Target, a bacterial kinase or one domain of it: MLYRFAHKTGSYGVSVIEEDDNQVLVQIEQVIKHPKQGDLHHPNETKNVFFHERKALSQFEKRYTSKSKLRTFNVEELDYIQSLQIAITNLENKLKEENTEHANCSLANLAQLKKDYSIQYKQNFE

Starting design, a minibinder of 91 residues: SLFDFAGLTPEEVEAIVEAQIALMRAGGLSYQQKKRLLNALLQAFYSYRDEQLLRNQQKPGREYRRLKRQLRRIYRKMRAIGKEIAAEAEQ

Predicted starting complex, target first:
């Protein structure tokens, strides 16, 4: 059974591996929303800050979280690779509509991340 | 991933971060190599910080505040080298 889990501006479908009274261990099964790019503490800035490349959580990566952060899974269940490709495309389309300096820096980061994902998952994301 | 901080103490993570920062300052890495290294450190650190804060939130307030200060110190070191790297791109 999958749940919806938000993490650092990204959103994921997760399965529960272990749980106790206050926390759960979840495993990443798909990407729903790709993380925003740049510095979380300076979300609208590109100058004089390191513009961080932010990867989606990896397939099968495990995270502890609170039980209250798990939400109803309300999207189509997809294979992780398919879901990542779709999440990247959706973020790219949104950024192209924004046409700000921040959006353009974010698109450059995503171009590099697609090369990194291609290596990591041995499939073409470009 | 270049870095995985799971299971390490904050002191061990700080030592790794300091060693990588020293490498970035030593002058043997290209701008792109420094960016890749710092991106990897930040990604691993965000995951580590979230886990540490969640797993230790029930500790006495003094201990929890000490952990938060240590995690903030580590993060500030990475932000400092980030500013140096960003300045390289600006001329």
């Amino acid at each position: 059974m999958l749940y919806r889990f938000a993490h650092k501006t990204g959103s994921y479908g997760v399965s529960v591996i272990e749980e106790d009274d206050n926390q759960v261990l979840v495993q990443i099964e798909q990407v729903i929303k790709h993380p925003k790019q740049g510095d979380l503490h300076h979300p609208n800035e590109t100058k004089n800050v390191f513009f961080h490349e932010r990867k989606a959580l990896s397939q099968f990566e495990k995270r502890y979280t609170s039980k209250s952060k798990l939400r109803t899974f309300n999207v189509e269940e997809l294979d992780y690779i398919q879901s990542l490709q779709i999440a990247i495309t959706n973020l790219e389309n949104k950024l192209k509509e924004e046409n700000t300096e921040h959006a353009n820096c974010s698109l450059a980061n995503l171009a590099q991340l697609k090369k990194d994902y291609s290596i990591q998952y041995k499939q073409n994301f470009e | 991933s270049l870095f995985d901080f799971a299971g390490l103490t904050p002191e061990e993570v700080e030592a790794i971060v300091e060693a990588q920062i020293a490498l970035m300052r030593a002058g043997g890495l290209s701008y792109q190599q420094k960016k890749r290294l710092l991106n990897a450190l930040l990604q691993a650190f965000y995951s580590y910080r979230d886990e540490q804060l969640l797993r230790n939130q029930q500790k006495p307030g003094r201990e929890y505040r000490r952990l938060k200060r240590q995690l903030r110190r580590i993060y500030r070191k990475m932000r400092a080298i980030g500013k140096e790297i960003a300045a390289e791109a600006e001329q």

The site is formed largely by loops and strands of the target. A loop carrying Phe50, His52, Glu53 and Lys55 lies at its centre, with His7, Lys8 and a strand bearing Arg63, Tyr64 and Thr65 to one side, and a helix bearing Asp116 to the other. The binder lays its second helix across this surface, while its third helix reaches the target's Phe50, Asp39, His41 and His42. All structures and outcomes described here are computed, and none has been measured. Each step mutates the current lead, initially the starting design, and is compared with it.

The first variant, carrying Arg55→Glu, Tyr75→His and Ala86→Val, is predicted to behave as a weaker binder. On the second helix, Arg55 packs against the target's Tyr64 and hydrogen-bonds to it, whereas glutamate finds no stable partner. On the third, His75 only grazes the target's His41, against which tyrosine rested. Val86 fits more closely against the target's Asn48 and Phe50, but the binder's Ile85 leaves that ring. The losses appear to outweigh the gains, although no single mutation can be blamed.

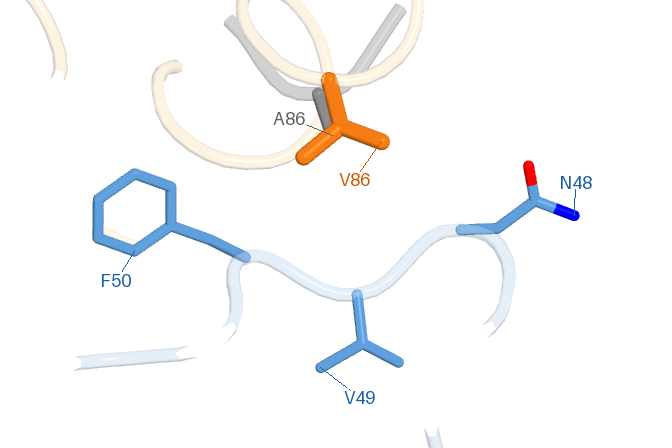
Ala86→Val beside target residues Asn48, Val49 and Phe50, with the old side chain in gray, the new one in orange and the target's residues in blue. Each close-up shows one of several predicted models, with close polar atoms joined by dashes; the text goes by what most predictions agree on, which may be fewer bonds.

For Asn39→His, the computed verdict is greatly weakened binding. Asn39, on the second helix, packs against the target's Phe50 and Glu53 and hydrogen-bonds to the backbone of Glu53. With histidine, the binder can no longer be placed reliably. A rigid ring may be too bulky for a position so close to the target's main chain.

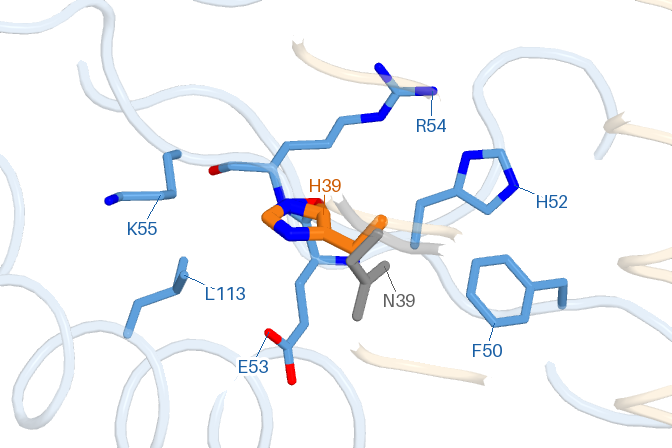
Asn39→His with target residues Phe50, His52, Glu53, Arg54, Lys55 and Leu113.

Under Leu42→Trp, Arg55→Tyr and Ala86→Gly, predicted affinity goes down. Trp42 covers the same target residues as leucine, Phe50 and His52, so its bulk reaches no new partner. Tyr55 gives up arginine's hold on the target's Tyr64, and Gly86 remains at the fringe of the site. Glycine also tends to destabilize helices, so there are several plausible causes, and the lead stays as it is.

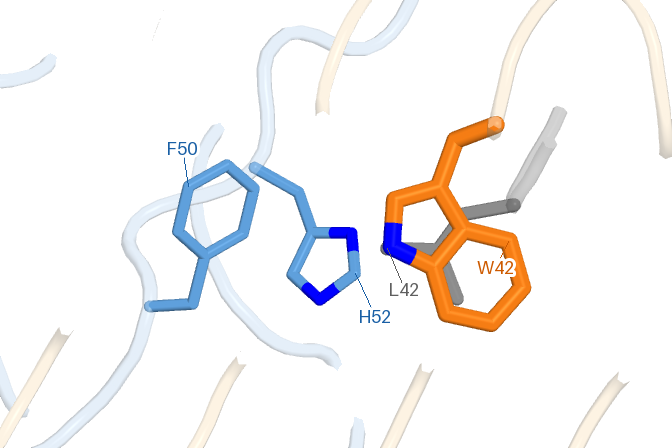
Leu42→Trp with target residues Phe50 and His52.

Modelling suggests that with Leu42→Lys, Tyr46→Asn and Asp50→Gln the binder loses much of its affinity. No dependable complex emerges, so only the original contacts offer clues. Along one face of the second helix, Leu42 covers the target's Phe50 and His52, Tyr46 rests on His52, and Asp50 hydrogen-bonds to the target's His7 and pairs with its Lys8. The mutations put a charge into a hydrophobic contact, remove an aromatic ring and neutralize a salt bridge, and any of these could be costly.

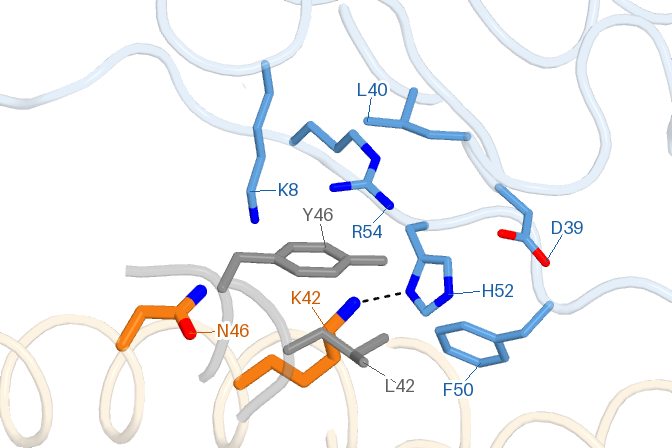
Leu42→Lys and Tyr46→Asn with target residues Lys8, Asp39, Leu40, Phe50, His52 and Arg54.

The expected change in binding for Arg36→Glu, Asn39→Glu and Leu54→Glu is a large decrease. Again the binder's position is uncertain. In the lead, Arg36 forms a salt bridge with the target's Asp116, Asn39 sits against its Glu53, and Leu54 packs on its Tyr64 and Thr65. Glutamates at 36 and 39 would face like charges, and one at 54 would replace a nonpolar contact, so repulsion and lost packing are both reasonable explanations.

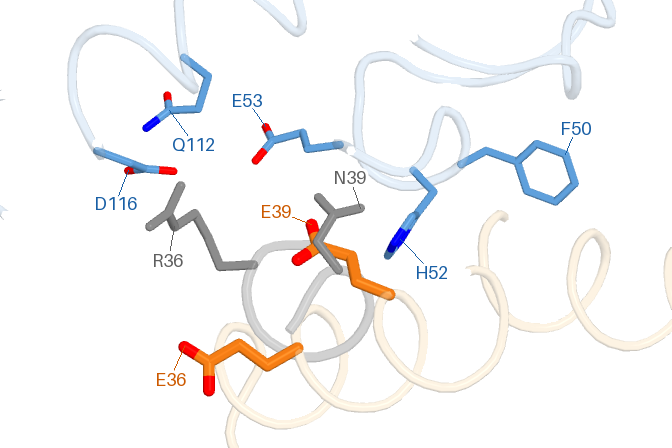
Asn39→Glu and Arg36→Glu with target residues Phe50, His52, Glu53, Gln112 and Asp116.

The Ile85→Met variant is predicted to bind about as well as the current lead. Both side chains reach from the third helix to the target's Phe50, suggesting that either a branched or a flexible hydrophobic group can serve here. Isoleucine is retained.

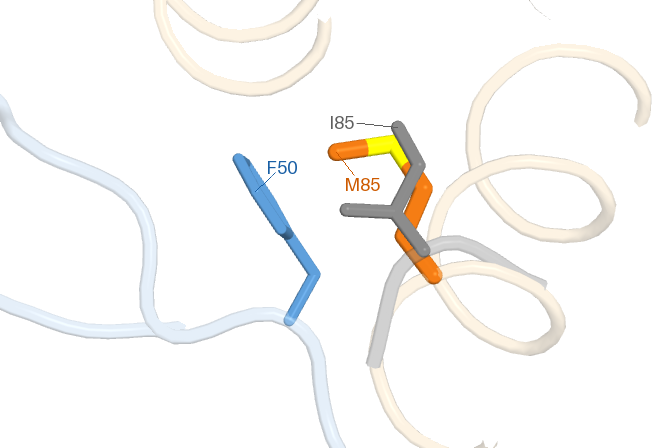
Ile85→Met with the target's Phe50.

With Glu51→Gln and Leu54→Ile, binding is computed to be greatly improved. Both positions lie on the second helix, facing the target's strand. Glu51 only packs on the target's Tyr64, whereas Gln51 also packs on Arg63 and hydrogen-bonds to the Tyr64 backbone. An amide can donate a hydrogen bond, which a charged carboxylate cannot, and this may suit the exposed main chain. Ile54 keeps the Tyr64 contact and meets the target's Gln23, through packing and a bond from its own backbone. The binder's Asp50 also gains a salt bridge to Arg63. The two mutations cannot be credited separately, and both are carried into the new lead.

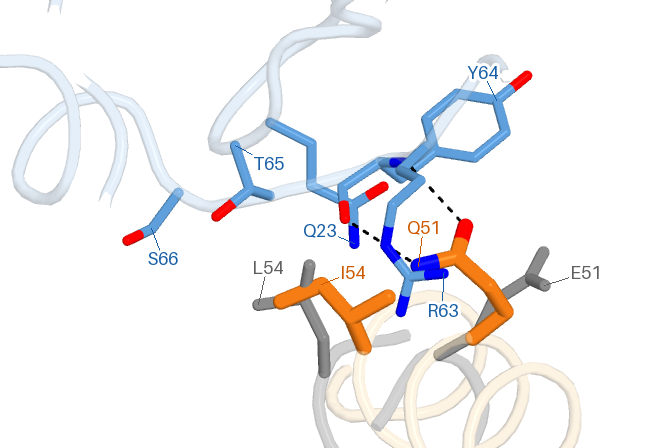
Leu54→Ile and Glu51→Gln with target residues Gln23, Arg63, Tyr64, Thr65 and Ser66.

Under Asn39→Gln, modelled affinity falls. Glutamine keeps asparagine's contacts and extends them to the target's His52 and the backbone of Phe51, yet farther along the helix the binder's Gln51 stops packing on the target's Tyr64. The local contacts do not explain the decline. As with histidine, a larger side chain may disturb how the helix sits.

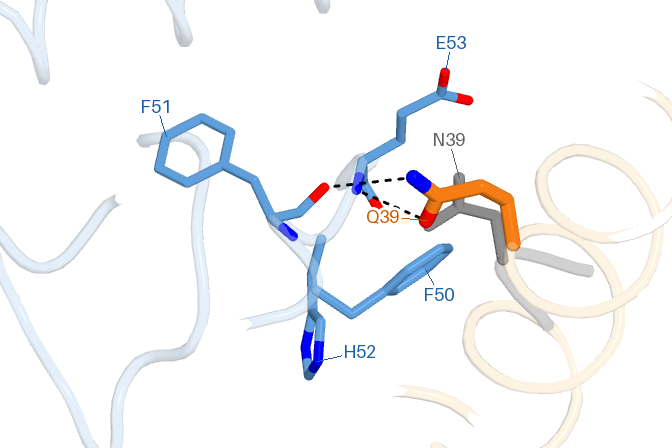
Asn39→Gln with target residues Phe50, Phe51, His52 and Glu53.

Modelling suggests that the binder gains affinity upon Leu38→Gln. At this position on the second helix, leucine and glutamine both pack against the target's Phe50, so the contacts leave the gain unexplained. Glutamine could suit a partly exposed spot by touching the ring while offering its amide to water. Gln38 joins the lead.

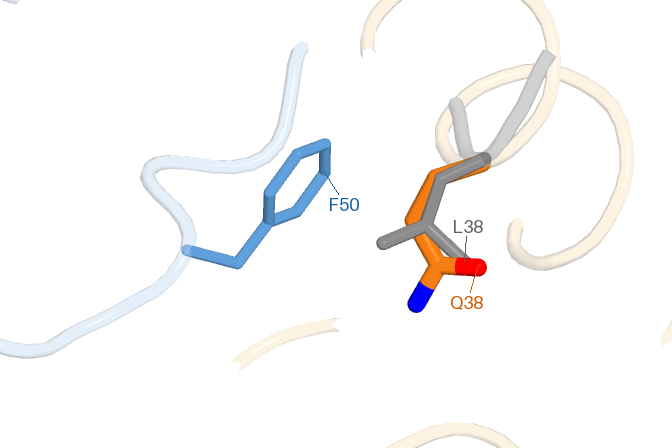
Leu38→Gln with the target's Phe50.

For Lys35→His, Asp50→Glu and Gly82→Ala, the predicted change in binding is a decrease. His35 packs on the target's Phe50 as lysine does, and Ala82, on the third helix, meets this ring where glycine scarcely reaches it. Glu50 keeps the bonds to the target's His7 and Arg63 but lacks the salt bridge to Lys8. The binder's Asn39 also loses a hydrogen bond to the target's Glu53. This step alone cannot identify the cause.

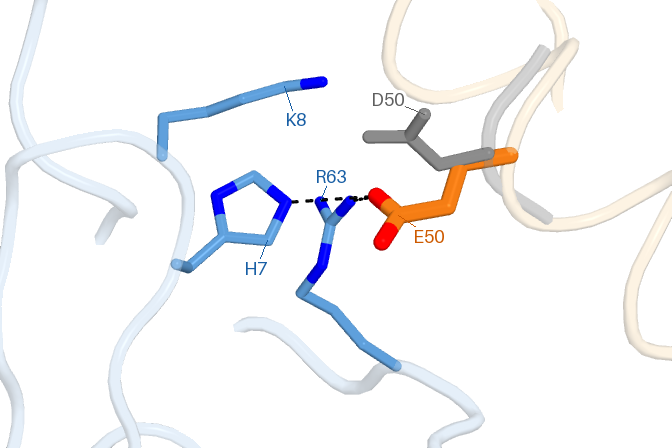
Asp50→Glu with target residues His7, Lys8 and Arg63.

The variant with only Asp50→Glu behaves, in the prediction, much like the current lead, and is not kept. Glutamate again holds the target's His7 and Arg63 without Lys8. That exchange seems to cost little, so the preceding decline more likely involves His35, Ala82 or the combination.

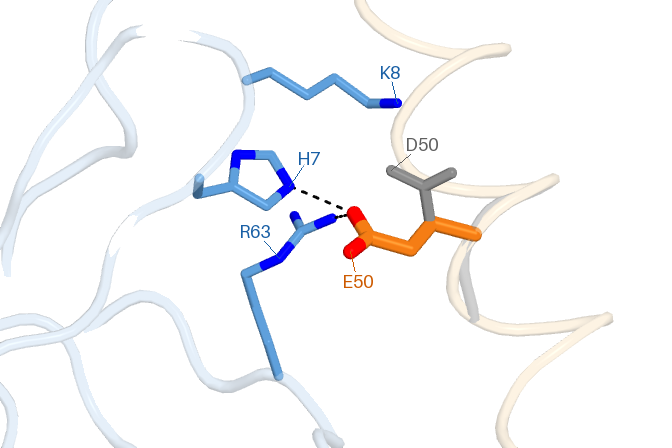
Asp50→Glu as a single mutation, with target residues His7, Lys8 and Arg63.

For Asn39→Ser, computed binding is essentially unchanged. Serine preserves the hydrogen bond to the backbone of the target's Glu53, drops the one to its side chain, and packs on His52 in place of Phe50. Elsewhere, the binder's Lys35 and Glu90 bond to the target's Asn109 and Asn48 respectively, while Leu42 leaves Phe50. A small polar residue thus seems to fit where larger ones do not, but the lead keeps asparagine.

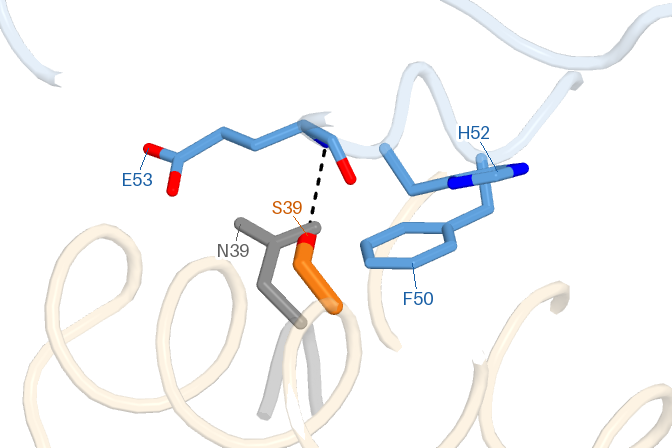
Asn39→Ser with target residues Phe50, His52 and Glu53.

Under Asn39→Ser, Asp50→Glu and Gly82→Ala together, predicted affinity goes up. Ser39 bonds to the backbone of the target's Glu53 and, through its own backbone, to His52. Glu50 now pairs with both Lys8 and Arg63 of the target while holding His7, and Ala82 sets its methyl group against Phe50. Because the first two mutations are each neutral alone, the gain may come from alanine or from their joint fit; alanine is never tested by itself. The result also makes His35 the likelier liability in the earlier combination. All three mutations enter the lead.

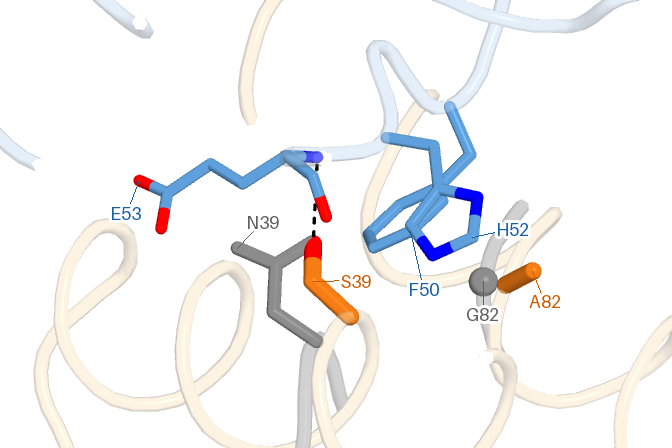
Asn39→Ser and Gly82→Ala with target residues Phe50, His52 and Glu53.

Modelling suggests that Tyr46→Lys with Arg55→Tyr costs the binder much of its affinity. The variant has no well-defined binding mode. In the lead, Tyr46 packs against the target's Lys8 and His52, while Arg55 bonds to its Gln23 and packs on its Tyr64. Lysine at 46 would remove the ring and bring a positive charge near Lys8, and tyrosine at 55 made no lasting contact in an earlier variant. Either may contribute.

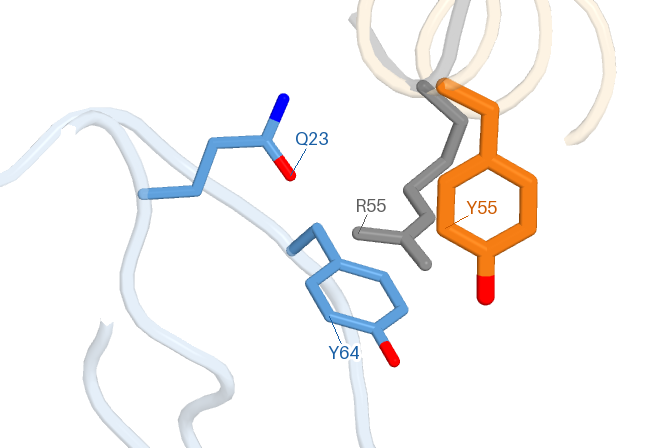
Arg55→Tyr with target residues Gln23 and Tyr64, the variant overlaid on the earlier design's pose.

The expected change for Arg36→Tyr and Ile85→Tyr is a steep drop in binding. Here too the placement is unreliable. Arg36 in the lead forms salt bridges with the target's Glu53 and Asp116 and packs on its Gln112, and a neutral tyrosine cannot replace that charge pairing. At 85, a ring may crowd the target's Phe50 where methionine did not.

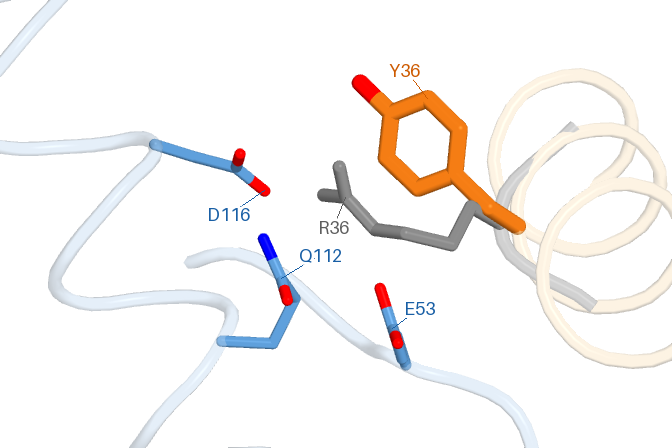
Arg36→Tyr with target residues Glu53, Gln112 and Asp116, the variant overlaid on the earlier design's pose.

The variant carrying Leu42→Gln, Ala82→Gly and Ala86→Met is predicted to be a much poorer binder. Gln42 trades packing on the target's Phe50 for a hydrogen bond to His52, and Gly82 all but leaves Phe50. Met86 extends alanine's contact with the target's Val49 to Asn48 and Phe50. Meanwhile the binder's Ser39 loses its hold on the target's Glu53. The added contact at the edge apparently cannot make up for these losses at the centre.

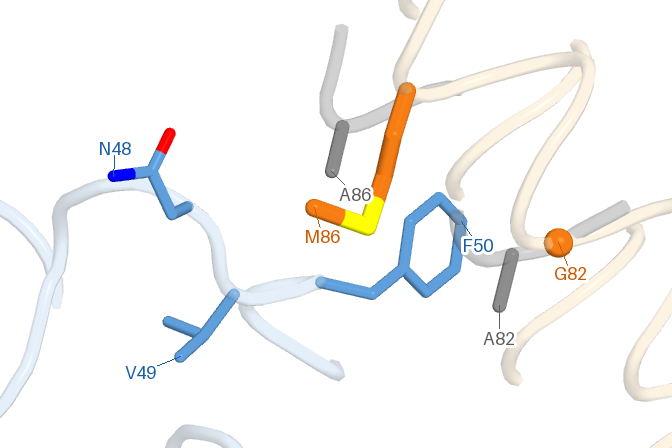
Ala86→Met and Ala82→Gly with target residues Asn48, Val49 and Phe50.

The best design overall carries Leu38→Gln, Asn39→Ser, Asp50→Glu, Glu51→Gln, Leu54→Ile and Gly82→Ala. Its interface is modelled with confidence, and it is predicted to bind far better than the starting design.

Final sequence: SLFDFAGLTPEEVEAIVEAQIALMRAGGLSYQQKKRLQSALLQAFYSYREQQLIRNQQKPGREYRRLKRQLRRIYRKMRAIAKEIAAEAEQ

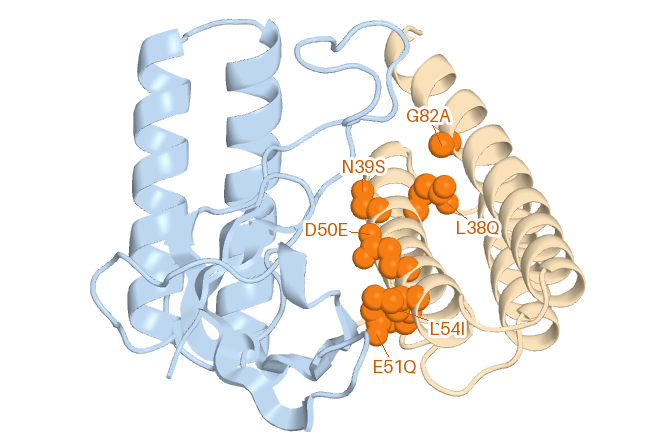
The whole final complex, with the target in pale blue, the binder in pale orange and the side chains that differ from the start as orange spheres.

The predictions favor a binder that surrounds the target's Phe50 from two helices, using leucine at 42, alanine at 82, isoleucine or methionine at 85, and the long side chains of Lys35 and Gln38. Position 39 suits a small polar residue, serine or asparagine, that can bond to the backbone of the target's Glu53. On one flank, the favored design pairs Arg36 with the target's Glu53 and Asp116. On the other, it rests Tyr46 on the target's Lys8 and His52 and offers an acidic residue at 50 to His7, Lys8 and Arg63. Beyond these, Gln51, Ile54 and Arg55 gather around the target's Tyr64, and the amide at 51 with isoleucine at 54 gives the largest predicted gain.

The clearest thing to avoid is a larger side chain at 39. Variants also fare worse when they put a polar or very bulky residue at 42, remove the ring at 46, replace arginine at 36 or 55, or place tyrosine at 85, although this evidence comes only from combined mutations.